The target is a TFIIS-type domain-containing protein from Halorubraceae: MSLSEYTGQTPPGFDTHTRIQRINPHQLWDRRGNTTESCINCQSEIRLSERHLIARLSQSPSGDRVTTRYLCDERCTHEWFEHNG

The starting binder is a nanobody, numbered sequentially rather than by an antibody scheme: QVQLQESGGGLVQAGGSLRLSCAASGHTSFIDNTGWFRQAPGKEREFVGAIDLIIGITSYADSVKDRFTISRDNAKNTVYLEMNNLKPEDTAVYYCAALEVTIGYGGGYVKVVYWGQGTQVTVSS

The predicted pose of the binder on its target:
């Protein structure tokens, strides 16, 4: 399953100006930190020092307003796009 | 591929300051993390600090916390290590490294680390 298939799509529940810029694997290098975020799909706690995906969302046509969302894995990514419509 | 080049090393007296640079070239758009490591003679390479280029978080080894600062210049694809209040114990070859995390053919995580060639820092008493 390719994460690149989501680029350019508007995630469910967002207005049409919001588009996926990219989704890719991410991990903080220093594993001693306790930085956490919630998965936008399942709300599970994600430790950013451990395996996860990061989604960058452009919120303007020019692409200069980018926000970040987090996903546990490819399954959560697929579910996010299929179940939030 | 990614190439990393350190610069800014040299000889400095204890208590002094030095700024190292790590310039990245090649396929850098998938590099989310840059880190600094060092290796003193006869010792294993050790973590110094890192910066996450997407979310902006920095972290440091306890031995350099409050003396070293990592920063970046995205326009130049360059990460810096500013070292203050240097001690003889900081003498080492300093390496920058970049981490790429991707999804492999089997769907698992693949981590690739790219290393620079190293720059010598010598702190005299």
């Amino acid at each position: 399953m390719s994460l690149s298939e989501y680029t350019g799509q508007t995630p469910p529940g967002f207005d049409t100006h919001t588009r996926i810029q990219r989704i890719n694997p991410h991990q903080l290098w220093d594993r001693r930190g306790n930085t956490t975020e919630s998965c936008i799909n399942c709300q599970s706690e994600i430790r950013l020092s451990e395996r996860h995906l990061i989604a960058r969302l452009s919120q303007s046509p020019s692409g200069d307003r980018v926000t970040t969302r987090y996903l546990c894995d490819e399954r959560c990514t697929h579910e996010w796009f299929e179940h939030n419509g | 591929q990614v190439q990393l080049q350190e610069s800014g090393g040299g000889l400095v007296q204890a208590g002094g300051s030095l700024r190292l640079s790590c310039a990245a070239s090649g396929h850098t758009s998938f590099i989310d993390n840059t880190g600094w490591f060092r290796q003193a003679p006869g010792k294993e390479r050790e973590f110094v600090g890192a910066i996450d280029l997407i979310i902006g978080i920095t972290s440091y080894a306890d031995s350099v916390k409050d003396r070293f600062t990592i920063s970046r210049d995205n326009a130049k694809n360059t990460v810096y290590l500013e070292m203050n209040n240097l001690k003889p114990e900081d003498t080492a070859v300093y390496y920058c490294a970049a981490l790429e995390v991707t999804i492999g053919y089997g769907g698992g995580y693949v981590k690739v680390v790219y290393w620079g060639q190293g720059t010598q820092v010598t702190v005299s008493s």

The site centers on target residues R22 to R32. Target W29 lies against binder N33, F37, A97, L99 and V113, while target P25 meets V101, I103 and Y109 of the binder's CDR3 loop. At either end, target R22 and R32 form salt bridges with binder D32 and D62, respectively.

All structures and binding effects here are computed, not measured, and may be mistaken. Each candidate is built from and compared with the reference, the best design so far.

## Tryptophan at 103

Should the I103W candidate bind worse than the reference? Yes, it is predicted to bind far worse. Binder I103 rests on target P25, and with tryptophan no reliable pose emerges. The larger ring may not fit the interface as it stands, though no contacts are available to confirm this.

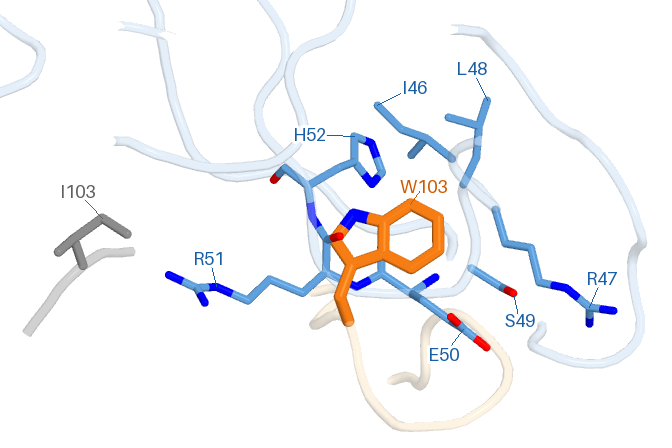
I103W is overlaid on the earlier pose near target I46 to H52, with the old side chain gray, the new one orange and target residues blue. These views use one predicted model apiece and draw its polar contacts as dashes; some don't hold up in repeat predictions, and the text doesn't count them.

## Positions 33 and 109

Should N33Q+Y109R be avoided? No, it boosts predicted binding, and both substitutions enter the reference.

Binder N33 hydrogen-bonds to the backbone of target Q27 and lies against W29. The longer glutamine bonds to both backbones and touches target L28. Binder Y109 contacts target P25, R51 and the H52 backbone, whereas arginine only grazes Q27. Elsewhere, binder F47, I57 and V101 gain packing, A97 loses it, and S59 and K111 lose hydrogen bonds. Glutamine's reach may help, but neither substitution is tested alone.

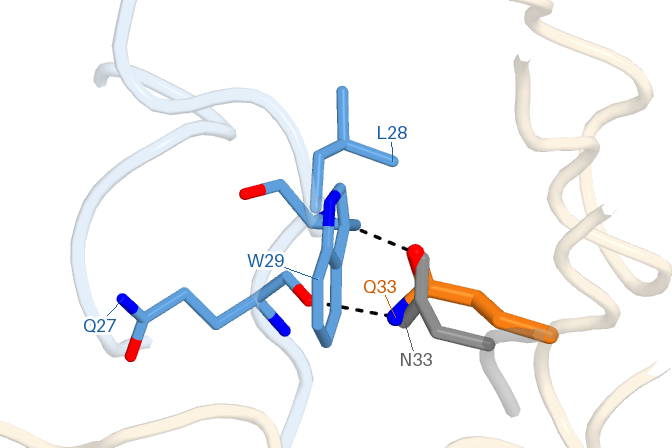
N33Q is shown with target Q27, L28 and W29.

## Tryptophan at 52

Is binding impaired by D52W? Yes, severely, according to the prediction. In CDR2, binder D52 hydrogen-bonds to target H26 and sits against L28. The candidate finds no dependable pose, perhaps because a bulky ring replaces a compact polar partner for the histidine.

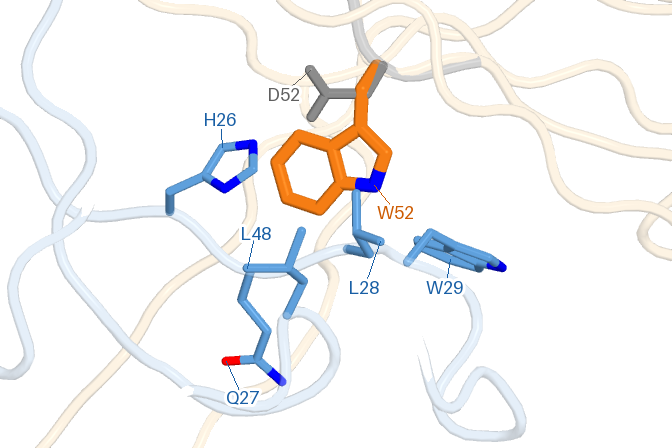
D52W is overlaid on the earlier pose near target H26 to W29 and L48.

## Positions 107 and 111

Does G107L+K111V strengthen, weaken or preserve binding? It weakens it greatly, by this estimate. In CDR3, binder G107 and K111 only brush target R51 and W29, respectively, and neither replacement keeps a steady contact. The pose shifts: binder F30 gains target R22 and F47 moves from target W29 to D30, while binder I57 and V101 lose target L28 and H26. An altered loop shape may be responsible, through either substitution.

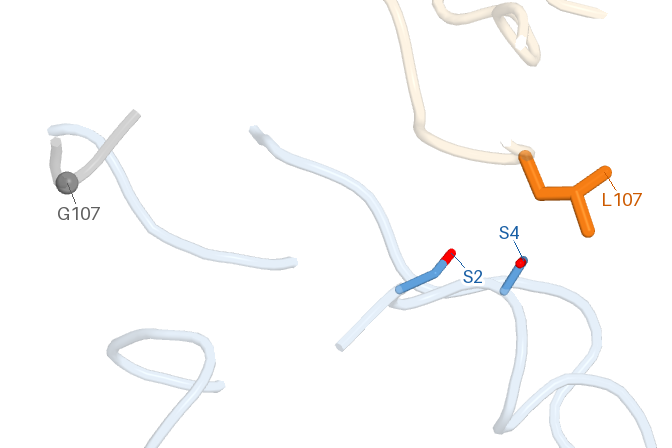
G107L is shown near target S2 and S4, with the old binder overlaid on the new pose.

## Glycine at 32

Should D32G be a priority? No, predicted binding falls sharply. In CDR1, binder D32 makes a salt bridge with target R22 and a hydrogen bond to N24, and glycine supplies neither. The pose shifts and trades several packing contacts, with gains such as binder I103 on target R22 apparently too little to compensate.

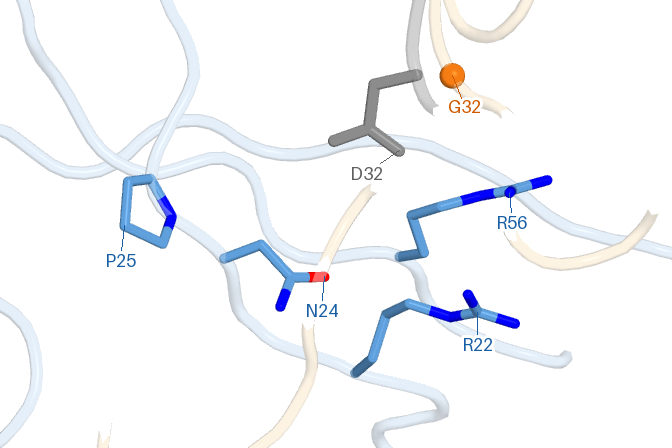
D32G is shown with target R22, N24, P25 and R56.

## Histidine at 101

Is binding lower or higher after V101H? It is predicted to be higher, and this candidate becomes the reference.

In CDR3, binder V101 touches target P25, H26 and Q27, while histidine, in a shifted pose, keeps P25. The binder's S29 backbone gains a hydrogen bond to target R22, binder Q33 settles against target W29, and binder F47 moves from W29 to target D30. Binder D32 loses its links to target R22 and N24. The benefit may therefore come from reseating the whole interface.

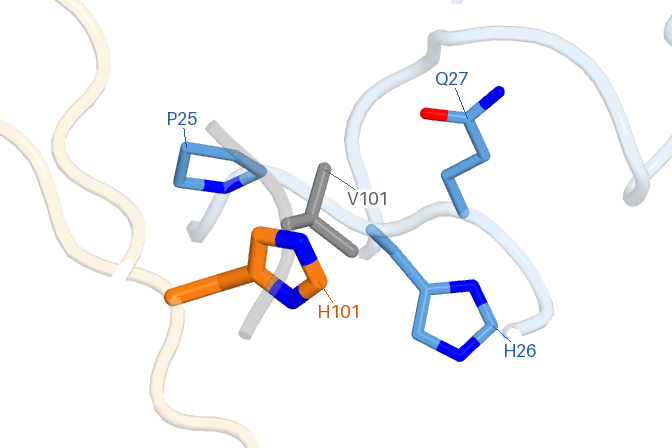
V101H is shown with target P25, H26 and Q27, with the old binder overlaid on the new pose.

## Valine at 97

Should we expect A97V to bind worse than the reference? Yes, it is modelled as worse. Both side chains meet target W29 from the base of CDR3, but with valine, binder V113 loses W29 and binder F47 loses target D30. The added branching probably crowds the space around the tryptophan.

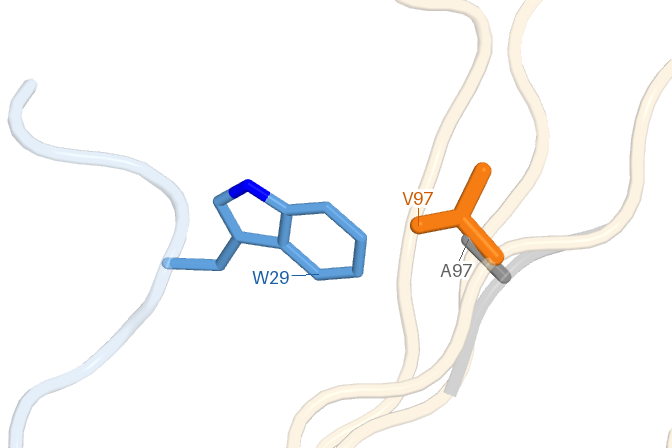
A97V is shown beside target W29.

## Lysine at 35

Is G35K one to avoid? Yes, predicted binding drops steeply. Binder G35 lightly touches target W29, and the lysine candidate cannot be placed with confidence. Having no side chain, glycine plausibly leaves room that the target's ring needs.

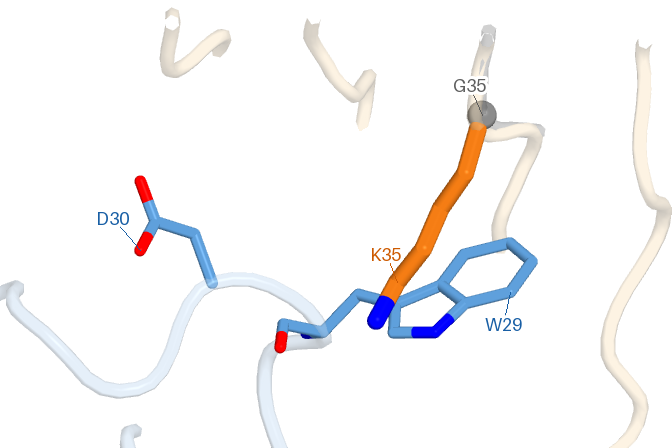
G35K is overlaid on the earlier pose near target W29 and D30.

## Threonine at 107

Does G107T impair binding? Yes, heavily, in the prediction. Neither glycine nor threonine holds a stable target contact here, so the contacts do not explain the result. CDR3 may need a backbone bend that glycine adopts more easily, which would also fit the earlier candidate containing G107L.

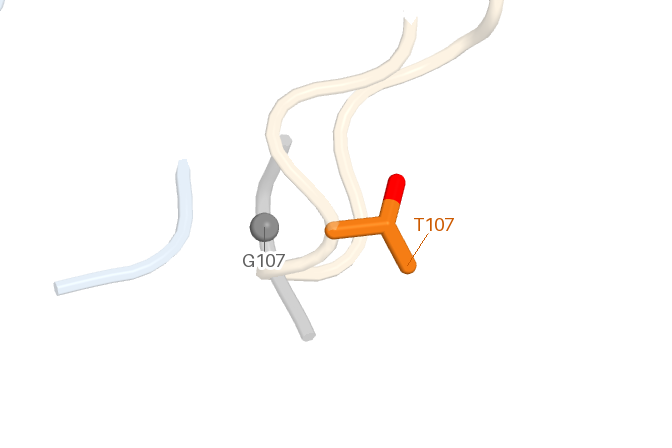
G107T is shown with the old binder overlaid on the new pose and no target residue close enough to draw.

## Glutamine at 54

What is our best estimate for I54Q: stronger, weaker or unchanged binding? Much weaker, as computed. Binder I54 lies against the target's own I54 and R56. Glutamine instead hydrogen-bonds to target R22 and, through its backbone, to R56. Meanwhile binder S29, S59 and H101 lose their contacts with target R22, D30 and P25, respectively. The new polar bonds seem a poor exchange for nonpolar packing and these wider losses.

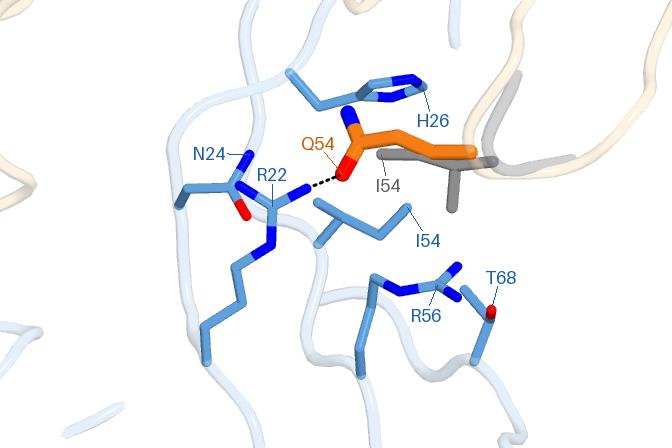
Binder I54Q is shown with target R22, N24, H26, I54, R56 and T68.

## Positions 33 and 50

Does Q33W+A50M deserve priority? No, expected binding falls a long way. Binder Q33 bonds to the target backbone at Q27 and W29, and binder A50 sits at the edge of W29. The candidate has no convincing pose. Losing the amide or adding bulk could each be the cause.

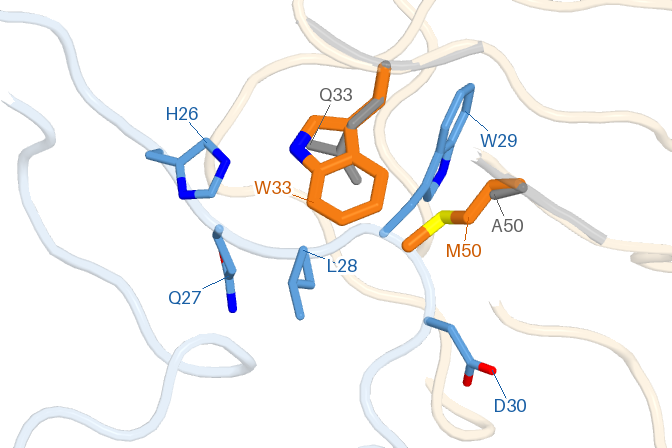
Q33W+A50M is overlaid on the earlier pose near target H26 to D30.

## Leucine at 98

Does A98L leave binding lower or higher? Far lower, the prediction says. Binder A98 makes only glancing contact with target W29, and leucine yields no trustworthy pose. It may disturb the base of CDR3, where its neighbors A97 and L99 support that ring.

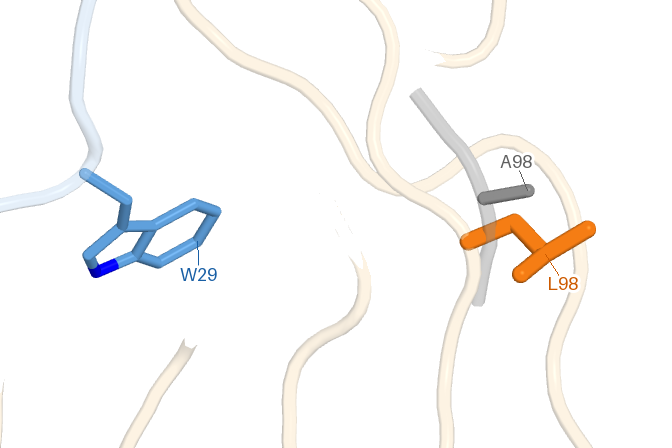
A98L is shown beside target W29.

## Positions 55 and 59

In deciding what to keep, should we expect I55S+S59D to bind worse? Yes, it is predicted to be far worse than the reference. Binder I55 skims target H26, L28, L48, I54 and Y70, while binder S59 hydrogen-bonds to target D30. No reliable pose remains. Aspartate could repel D30 and serine removes nonpolar surface, but the effects cannot be separated.

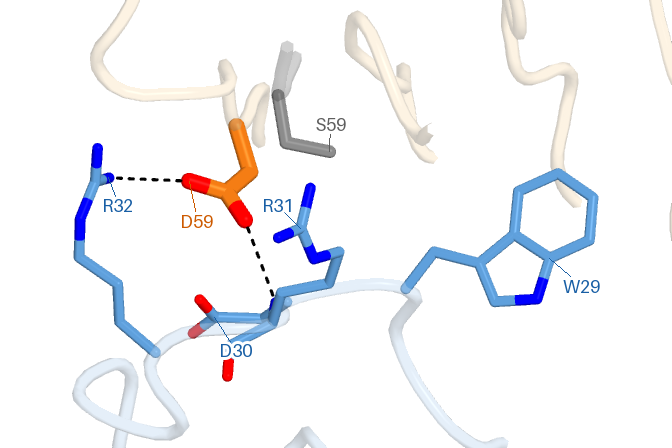
S59D is shown with target W29, D30, R31 and R32.

## Proline at 32

Should we steer clear of D32P? Yes, computed binding drops greatly. Binder D32 now rests against target H26, and proline leaves the pose unresolved. Since the salt bridge is already gone, a distorted CDR1 backbone is a plausible cause, as it may also be with glycine.

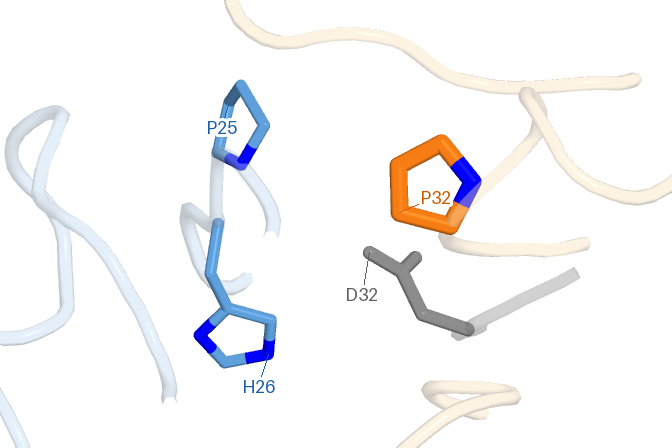
D32P is shown with target P25 and H26.

## Positions 99 and 102

Does binding suffer with L99M+T102M? Yes, it is predicted to suffer badly. Binder L99 presses on target W29, and binder T102 grazes target N24 and P25. The candidate cannot be confidently positioned. Flexible methionines may fit these surfaces less well, though either could be responsible.

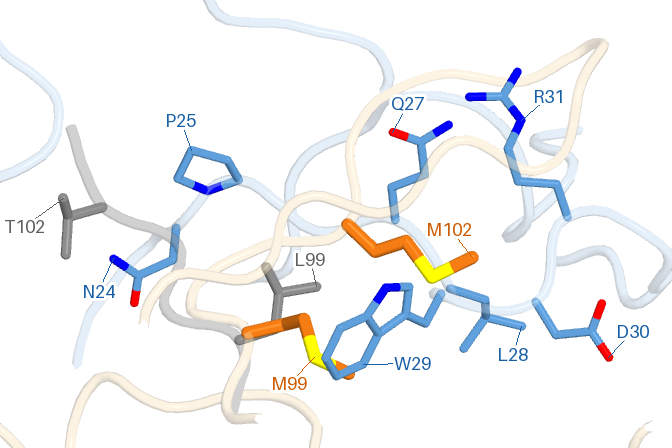
L99M+T102M is overlaid on the earlier pose near target N24, P25 and Q27 to R31.

## Valine at 33

Would Q33V strengthen, weaken or preserve binding? It weakens it drastically, by this estimate. Binder Q33 bonds to the target backbone and lies against L28 and W29, whereas valine gives no dependable pose. Like tryptophan, it lacks the amide, which suggests that those hydrogen bonds matter.

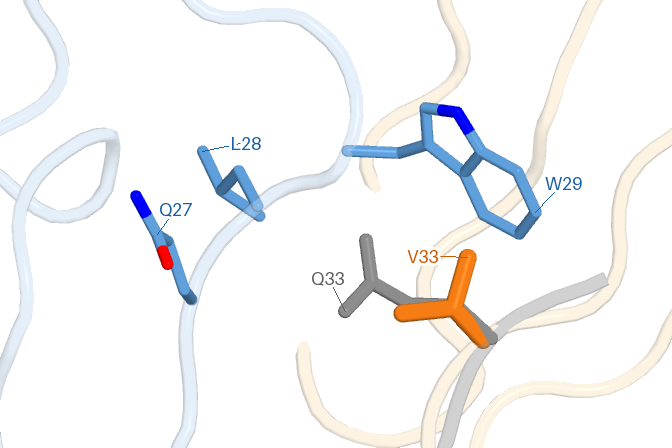
Q33V is shown with target Q27, L28 and W29.

## Position 103 revisited

Should I103W be prioritized on the present reference? Yes, predicted binding rises, and the substitution is carried forward.

Binder I103 touches target L3 and P25. Tryptophan keeps both, spreads onto target N24, L53 and E74, and hydrogen-bonds to the I23 backbone. Its broad ring and NH group seem well suited to this patch. The same substitution fares far worse on the starting design, so N33Q, Y109R and V101H, in some combination, presumably position the loop to accept it.

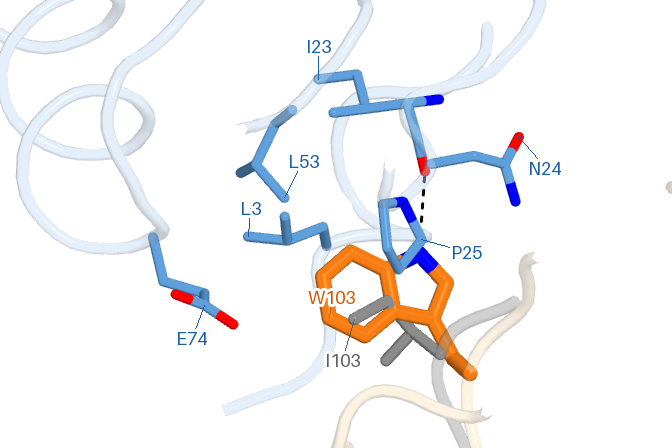
I103W is shown with target L3, I23, N24, P25, L53 and E74.

## Tyrosine at 35

Is binding lower or higher with G35Y? Much lower, as modelled. Tyrosine, like glycine, hardly touches target W29. Binder A50 and D52 gain contact with W29, and binder I55 with target L28. However, binder F37 loses W29, and binder Q33 loses both L28 and its bond to the W29 backbone. As with lysine, bulk here appears to disrupt the pocket.

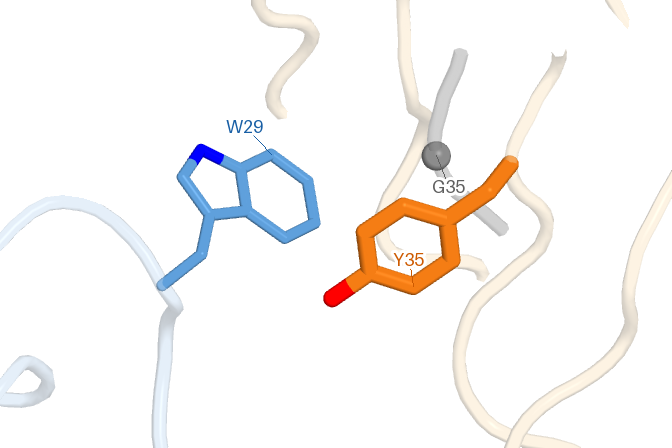
G35Y is shown beside target W29.

## What the predictions favor

The best design carries N33Q+V101H+I103W+Y109R and is predicted to bind far better than the start: QVQLQESGGGLVQAGGSLRLSCAASGHTSFIDQTGWFRQAPGKEREFVGAIDLIIGITSYADSVKDRFTISRDNAKNTVYLEMNNLKPEDTAVYYCAALEHTWGYGGGRVKVVYWGQGTQVTVSS

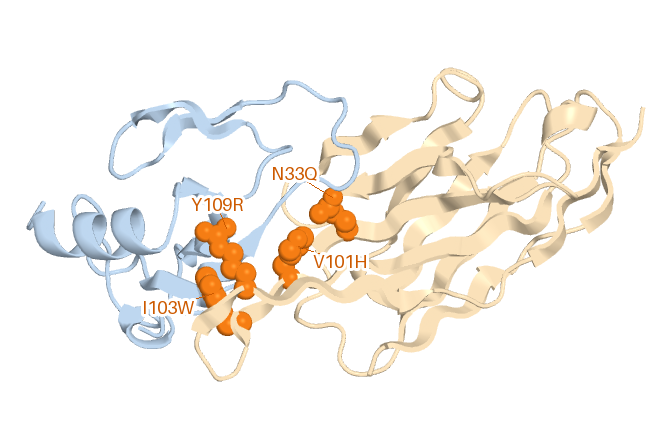
The final complex shows the target in pale blue and the binder in pale orange, with side chains that differ from the start as orange spheres.

Its confidently modelled interface surrounds target W29 with binder Q33, F37, A97, L99 and V113. The predictions favor an amide at 33 that reaches the target backbone, with small residues at 35, 97 and 98. Around target P25 they favor binder H101 and, once the other substitutions are present, the large ring of W103. Binder R109 also meets P25 and pairs with target E74, though it sits near the like charge of target R51 and its own contribution is untested.

The favored design retains polar pairings between binder D52 and target H26, binder S59 and target D30, and binder D62 and target R32, along with nonpolar binder I54 against target I54. The predictions argue against crowding target W29 and, in the binder, against tryptophan at 52, glutamine at 54, glycine or proline at 32, and replacing G107, even though it makes no lasting contact with the target.